The target is an (S)-ureidoglycine aminohydrolase cupin domain-containing protein from Alphaproteobacteria, possibly just one domain of it. Its binding site combines strands and loops, with hydrophobic patches among charged side chains.

Target sequence: MNKGLITNFSKNAPVRQVVDDTKNNISGDPLFGRWLHFEDRSGVIRSGVWEANKSVFLDVMDGIVEFCQIIEGEVTIKSLDDGTVQTMKVGDAFVMENGSRMEWTVDNYVKKTFVIVRIAENRD

Starting design, a helical minibinder of 92 residues: MEKKKELEELFEKLEEFFKKHGVGKDDIAAKHFIRVFRRKAKKKLTEKEIEDLLQLAEFVVRVLAENYGLTPETKEELMELASEVIEVIKNQ

All structures and binding outcomes here are computational predictions, and none comes from an assay. Each candidate carries substitutions in the binder and is compared with the template, the best design so far.

Problem. Binder F59 rests against target L31, E51, N53 and Y109, K48 lies near target K54, and N67 grazes target R16. Is K48Q+F59I+N67H predicted to make the binder less sticky?

Solution. Yes, far less, and no reliable pose emerges. Losing the well-packed ring may be responsible, but the substitutions cannot be separated. The template stays.

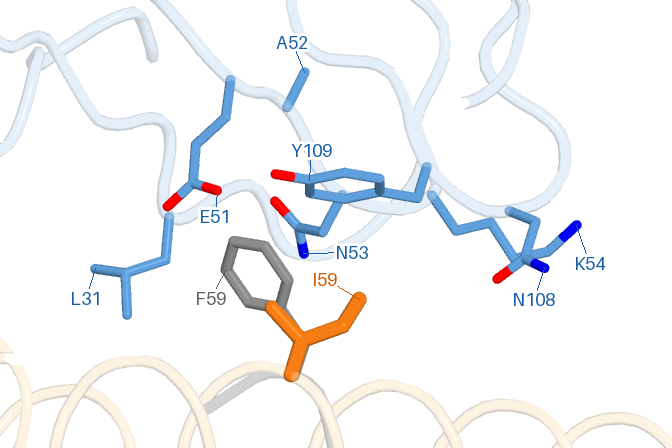
F59I laid onto the template's pose near target L31, E51, N53 and Y109, with the old side chain gray, the new one orange and target residues blue. Throughout, dashed lines are the polar contacts of just the one model drawn; the text counts only contacts that most of the models share.

Problem. Binder Q55 hydrogen-bonds to target N108, and R62 forms a salt bridge with target E51. Briefly: Q55F+R62K and predicted binding?

Solution. The pair impairs it severely, leaving the pose uncertain, and is dropped. Lysine keeps the charge but may lack arginine's reach, or phenylalanine may crowd the polar loop.

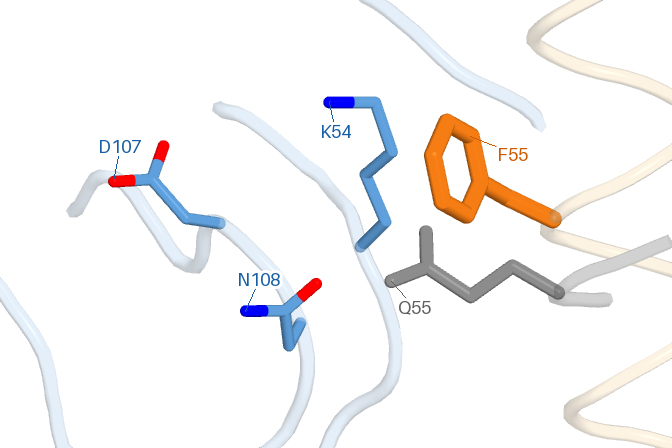
Q55F beside target K54, D107 and N108.

Problem. Binder Q55 bonds to target N108, while S83 in helix 4 has no steady target contact. In the model, does Q55G+S83L tighten or loosen the complex?

Solution. Neither, so the template stays. Neither new residue holds a contact, which suggests that the bond to N108 is dispensable, unless S83L masks its loss.

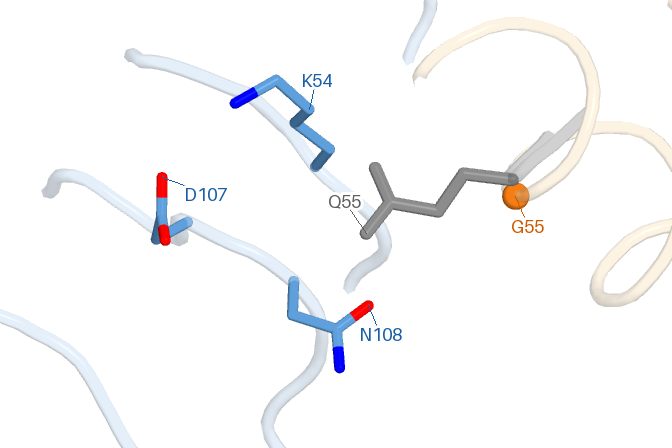
Q55G beside target K54, D107 and N108.

Problem. Binder K48 sits close to another positive charge, target K54. Predicted verdict on K48Y?

Solution. Detrimental, and it is not kept. The tyrosine hydrogen-bonds to target K54, but binder K40 loses its salt bridge with target D29. That loss may outweigh the relief of local repulsion.

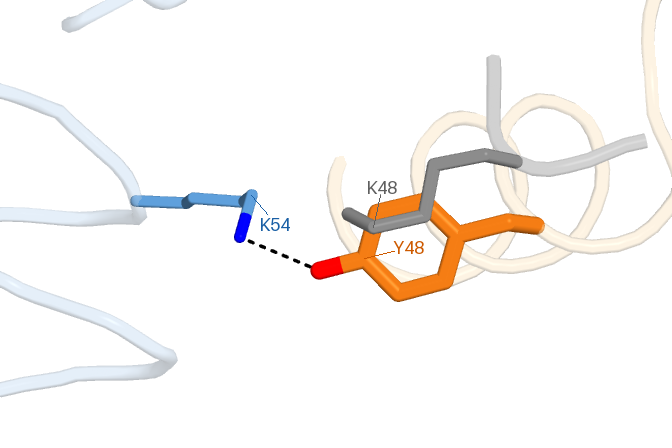
K48Y beside target K54.

Problem. Binder R39 and R62 form salt bridges with target D29 and E51, respectively. Is R39I+R62Y neutral for predicted binding?

Solution. No, it is highly detrimental and is discarded. The model finds no dependable pose, plausibly because neither replacement can pair its charge with an acid.

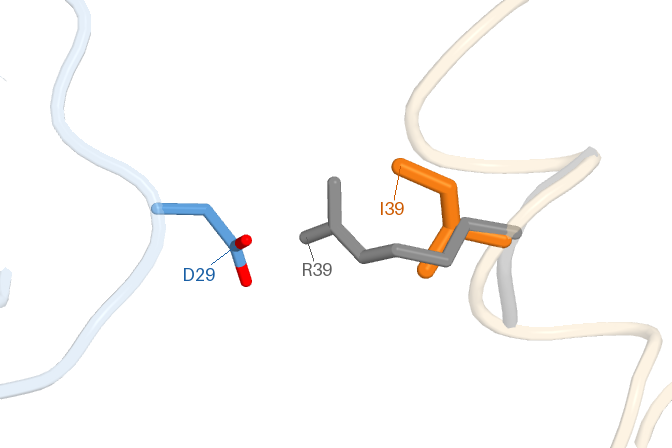
R39I laid onto the template's pose near target D29.

Problem. Binder R62 pairs with target E51. With R62N alone, is the binder expected to become less sticky?

Solution. Yes, much less, with no trustworthy pose, so arginine stays. This candidate isolates the position: short, uncharged asparagine probably cannot replace a long, positive side chain reaching toward E51.

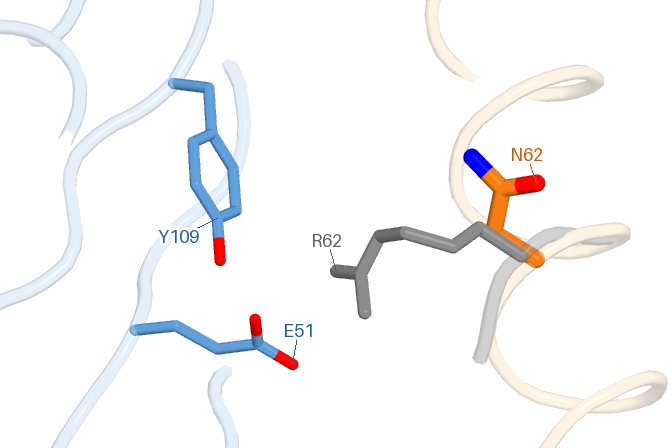
R62N beside target E51 and Y109.

Problem. Binder D52 lies against target K54. Briefly: D52Y and modelled binding?

Solution. It impairs it greatly, the pose becomes uncertain, and aspartate stays. A small acid suits a neighbouring lysine, whereas tyrosine removes the charge and may be too bulky.

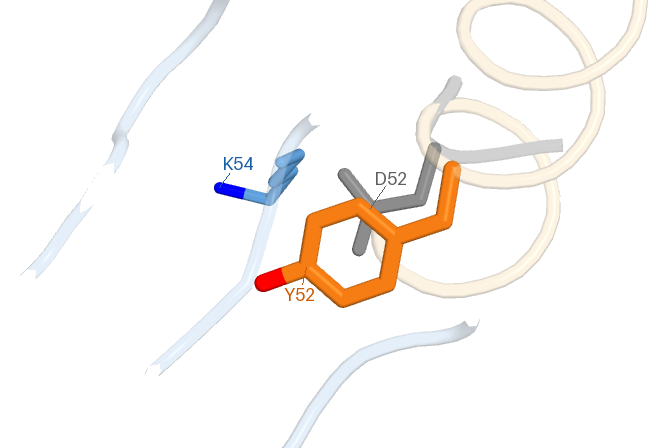
D52Y laid onto the template's pose near target K54.

Problem. Binder K3 in helix 1 and G69 in a loop have no lasting target contact. In the model, does K3T+G69K tighten or loosen the complex?

Solution. It tightens the complex and becomes the template. Both positions remain off the interface, so contacts do not explain the gain, and neither substitution can take sole credit.

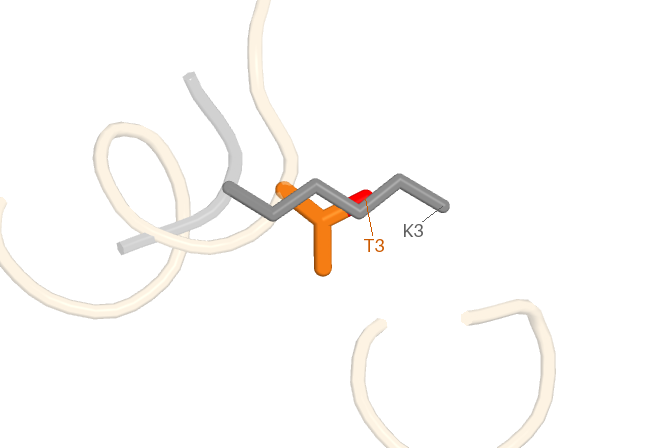
K3T, with no target residue close enough to draw.

Problem. Binder V36 leans on target D29, Q55 now only skims target K54, D107 and N108, and R62 pairs with target E51. Predicted verdict on V36A+Q55L+R62Y?

Solution. Strongly detrimental, with no settled pose, and the template stays. Losing R62 is a likely cause, given R62N, although the other substitutions may contribute.

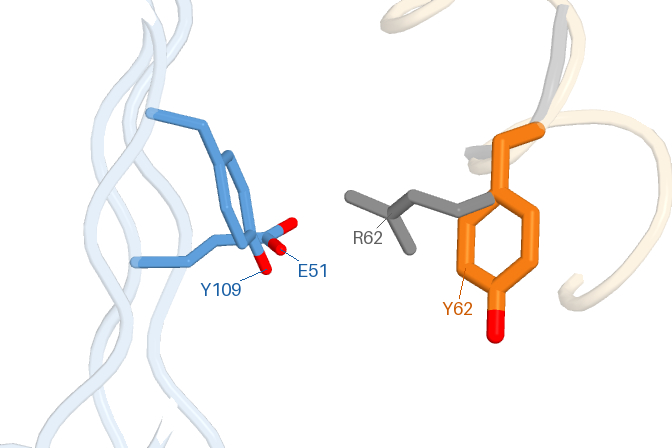
R62Y laid onto the template's pose near target E51 and Y109.

Problem. Binder F59 nestles against target L31, E51, N53 and Y109. Is F59Y neutral for predicted binding?

Solution. Yes, roughly neutral, and the template stays. Tyrosine preserves the packing and adds hydrogen bonds to target R16 and the L31 backbone. Meanwhile, binder R62 leaves target E51 for E72 and Y109, a rearrangement that may offset the new bonds.

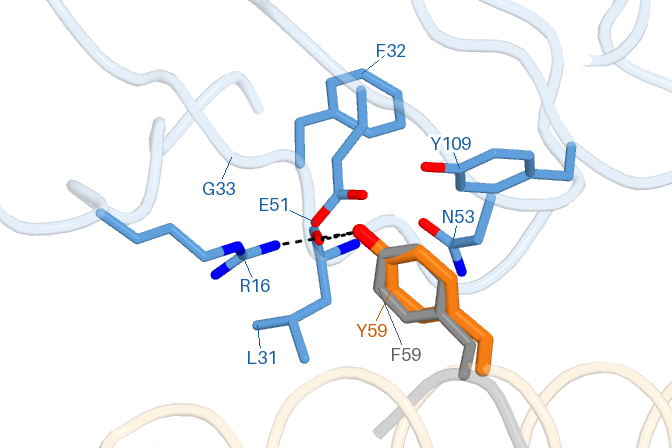
F59Y among target R16, L31, E51, N53 and Y109.

Problem. Binder E76 in helix 4 makes no persistent target contact. Is E76K predicted to make the binder less sticky?

Solution. No, it is about equally sticky and is not adopted. The lysine also stays clear of the target, which probably explains why reversing the charge matters little.

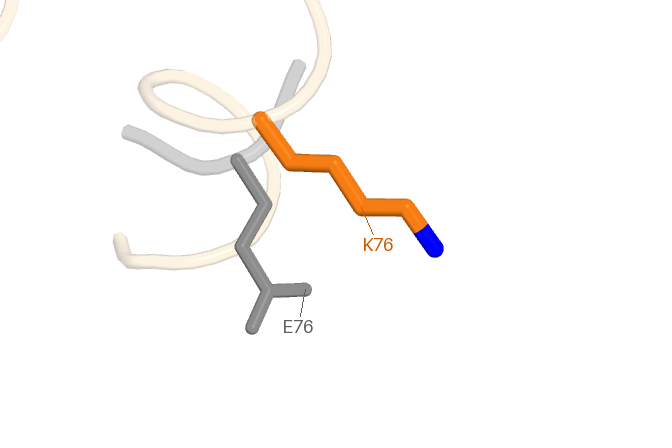
E76K, with no target residue near enough to show.

Problem. Binder L54 has no steady target contact, F59 fills the patch around target L31 and Y109, and V63 touches target R16. Briefly: L54R+F59Y+V63I and predicted binding?

Solution. The combination improves it and becomes the template. Binder Y59 again bonds to target R16 and the L31 backbone, and adds packing against target A52, while binder R62 keeps its bridge to E51. Binder I63 rests on R16, binder R54 stays off the interface, and K40 loses its bridge to target D29. Since F59Y alone is neutral, the gain probably needs at least one companion substitution.

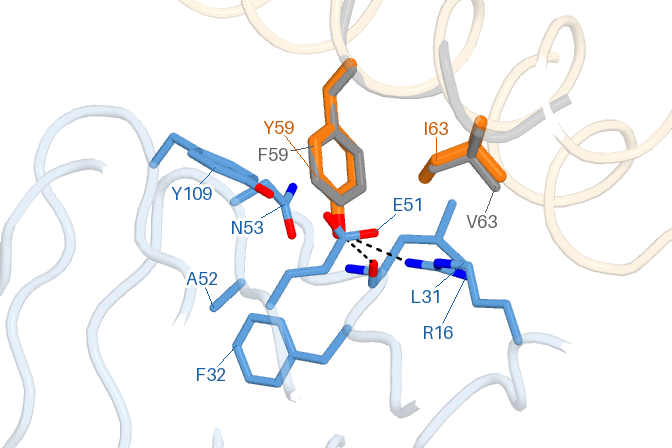
F59Y and V63I among target R16, L31, E51, A52, N53 and Y109.

Problem. Binder L56 only brushes target D29 and N53. In the model, does L56G tighten or loosen the complex?

Solution. It tightens the complex and is carried forward. Glycine makes no steady contact, but binder D52 gains a salt bridge with target K54 and binder I63 reaches target L31, while binder H32 loses a hydrogen bond to the target D29 backbone. Removing leucine's bulk may let helix 3 settle more snugly.

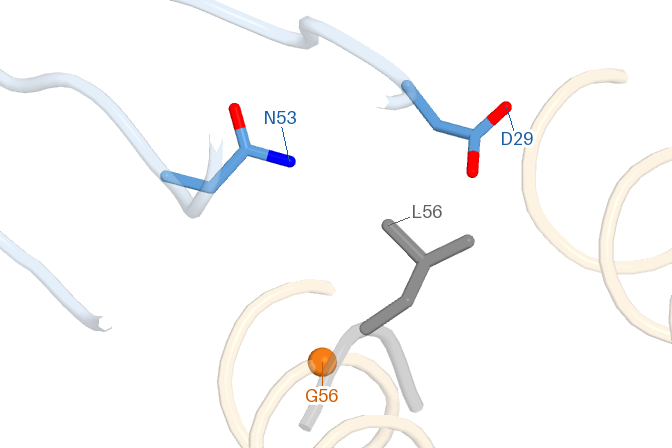
L56G beside target D29 and N53.

Problem. Binder I28 sits against target V18, while I34 has no regular target contact. Predicted verdict on I28V+I34A?

Solution. About neutral, so the template stays. Valine still reaches V18 and alanine remains off the interface, suggesting that a slightly smaller hydrophobic residue suffices at position 28.

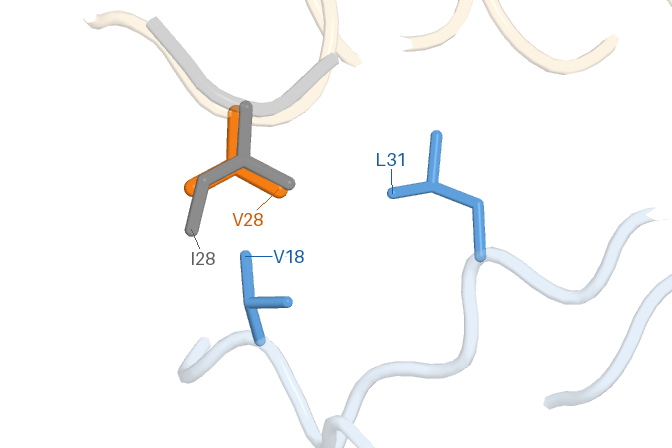
I28V beside target V18 and L31.

Problem. Binder A29 grazes target L31, and E66 grazes target W35. Binder Y59 bonds to target R16 and the L31 backbone and packs against L31, E51, N53 and Y109. Is A29F+Y59I+E66F neutral for predicted binding?

Solution. No, it is very detrimental, gives no reliable pose and is discarded. Isoleucine at 59 again accompanies a collapse, hinting that the ring matters, though the added phenylalanines could also clash.

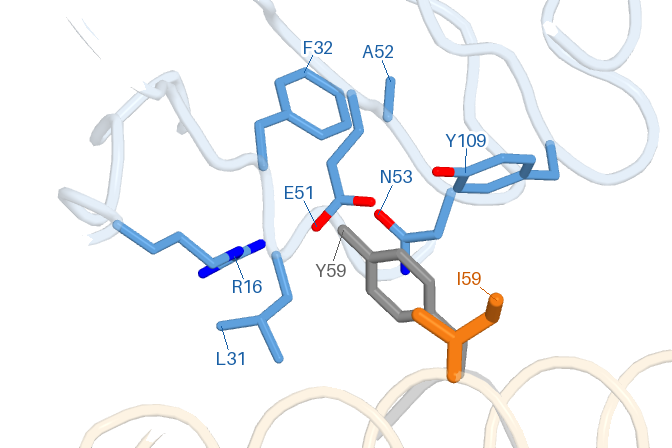
Y59I laid onto the template's pose near target R16, L31, E51, N53 and Y109.

Problem. Binder R39 pairs with target D29, K40 now only skims that residue, and N67 grazes target R16. Is R39F+K40R+N67E expected to make the binder less sticky?

Solution. Yes, far less, with an unresolved pose, so the template stays. Arginine at 40 may be unable to replace the bridge from 39, although no candidate changes R39 alone.

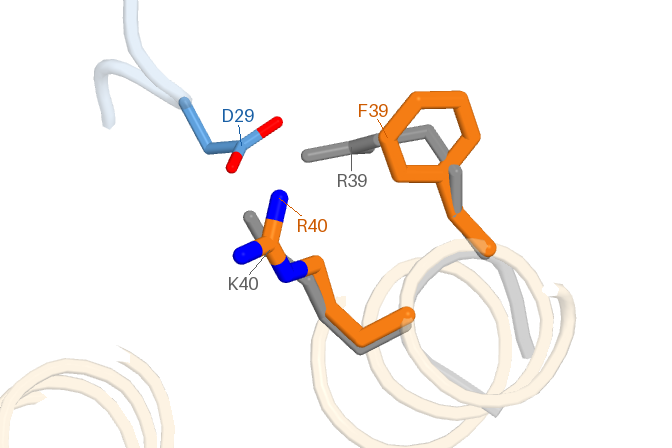
R39F and K40R laid onto the template's pose near target D29.

The best design carries K3T+L54R+L56G+F59Y+V63I+G69K. It is predicted to bind far better than the start, with a confidently modelled interface.

Final sequence: METKKELEELFEKLEEFFKKHGVGKDDIAAKHFIRVFRRKAKKKLTEKEIEDLRQGAEYVVRILAENYKLTPETKEELMELASEVIEVIKNQ

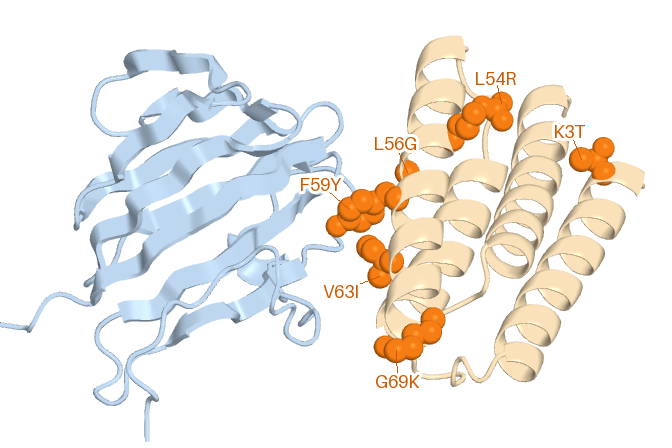
The final complex, with the target pale blue, the binder pale orange and side chains that differ from the start as orange spheres.

For this target, the predictions favor an aromatic residue at binder position 59, lying against target L31, E51, N53 and Y109. Tyrosine adds hydrogen bonds there, though it brings no gain alone. Charged partners flank it: binder R62 for target E51, binder D52 for target K54 and, less certainly, binder R39 for target D29. Binder H32 and V36 cover the target's D29–L31 loop, isoleucine at 63 meets target R16 and L31, and isoleucine or valine at 28 meets target V18. Glycine is favored over leucine at 56, while the glutamine at 55 appears dispensable.

The predictions argue against replacing R62, putting tyrosine at 48 or 52 and, more tentatively, losing R39 or the ring at 59. A new hydrogen bond or one less charge clash is not enough to expect tighter binding, because contacts elsewhere can shift in response.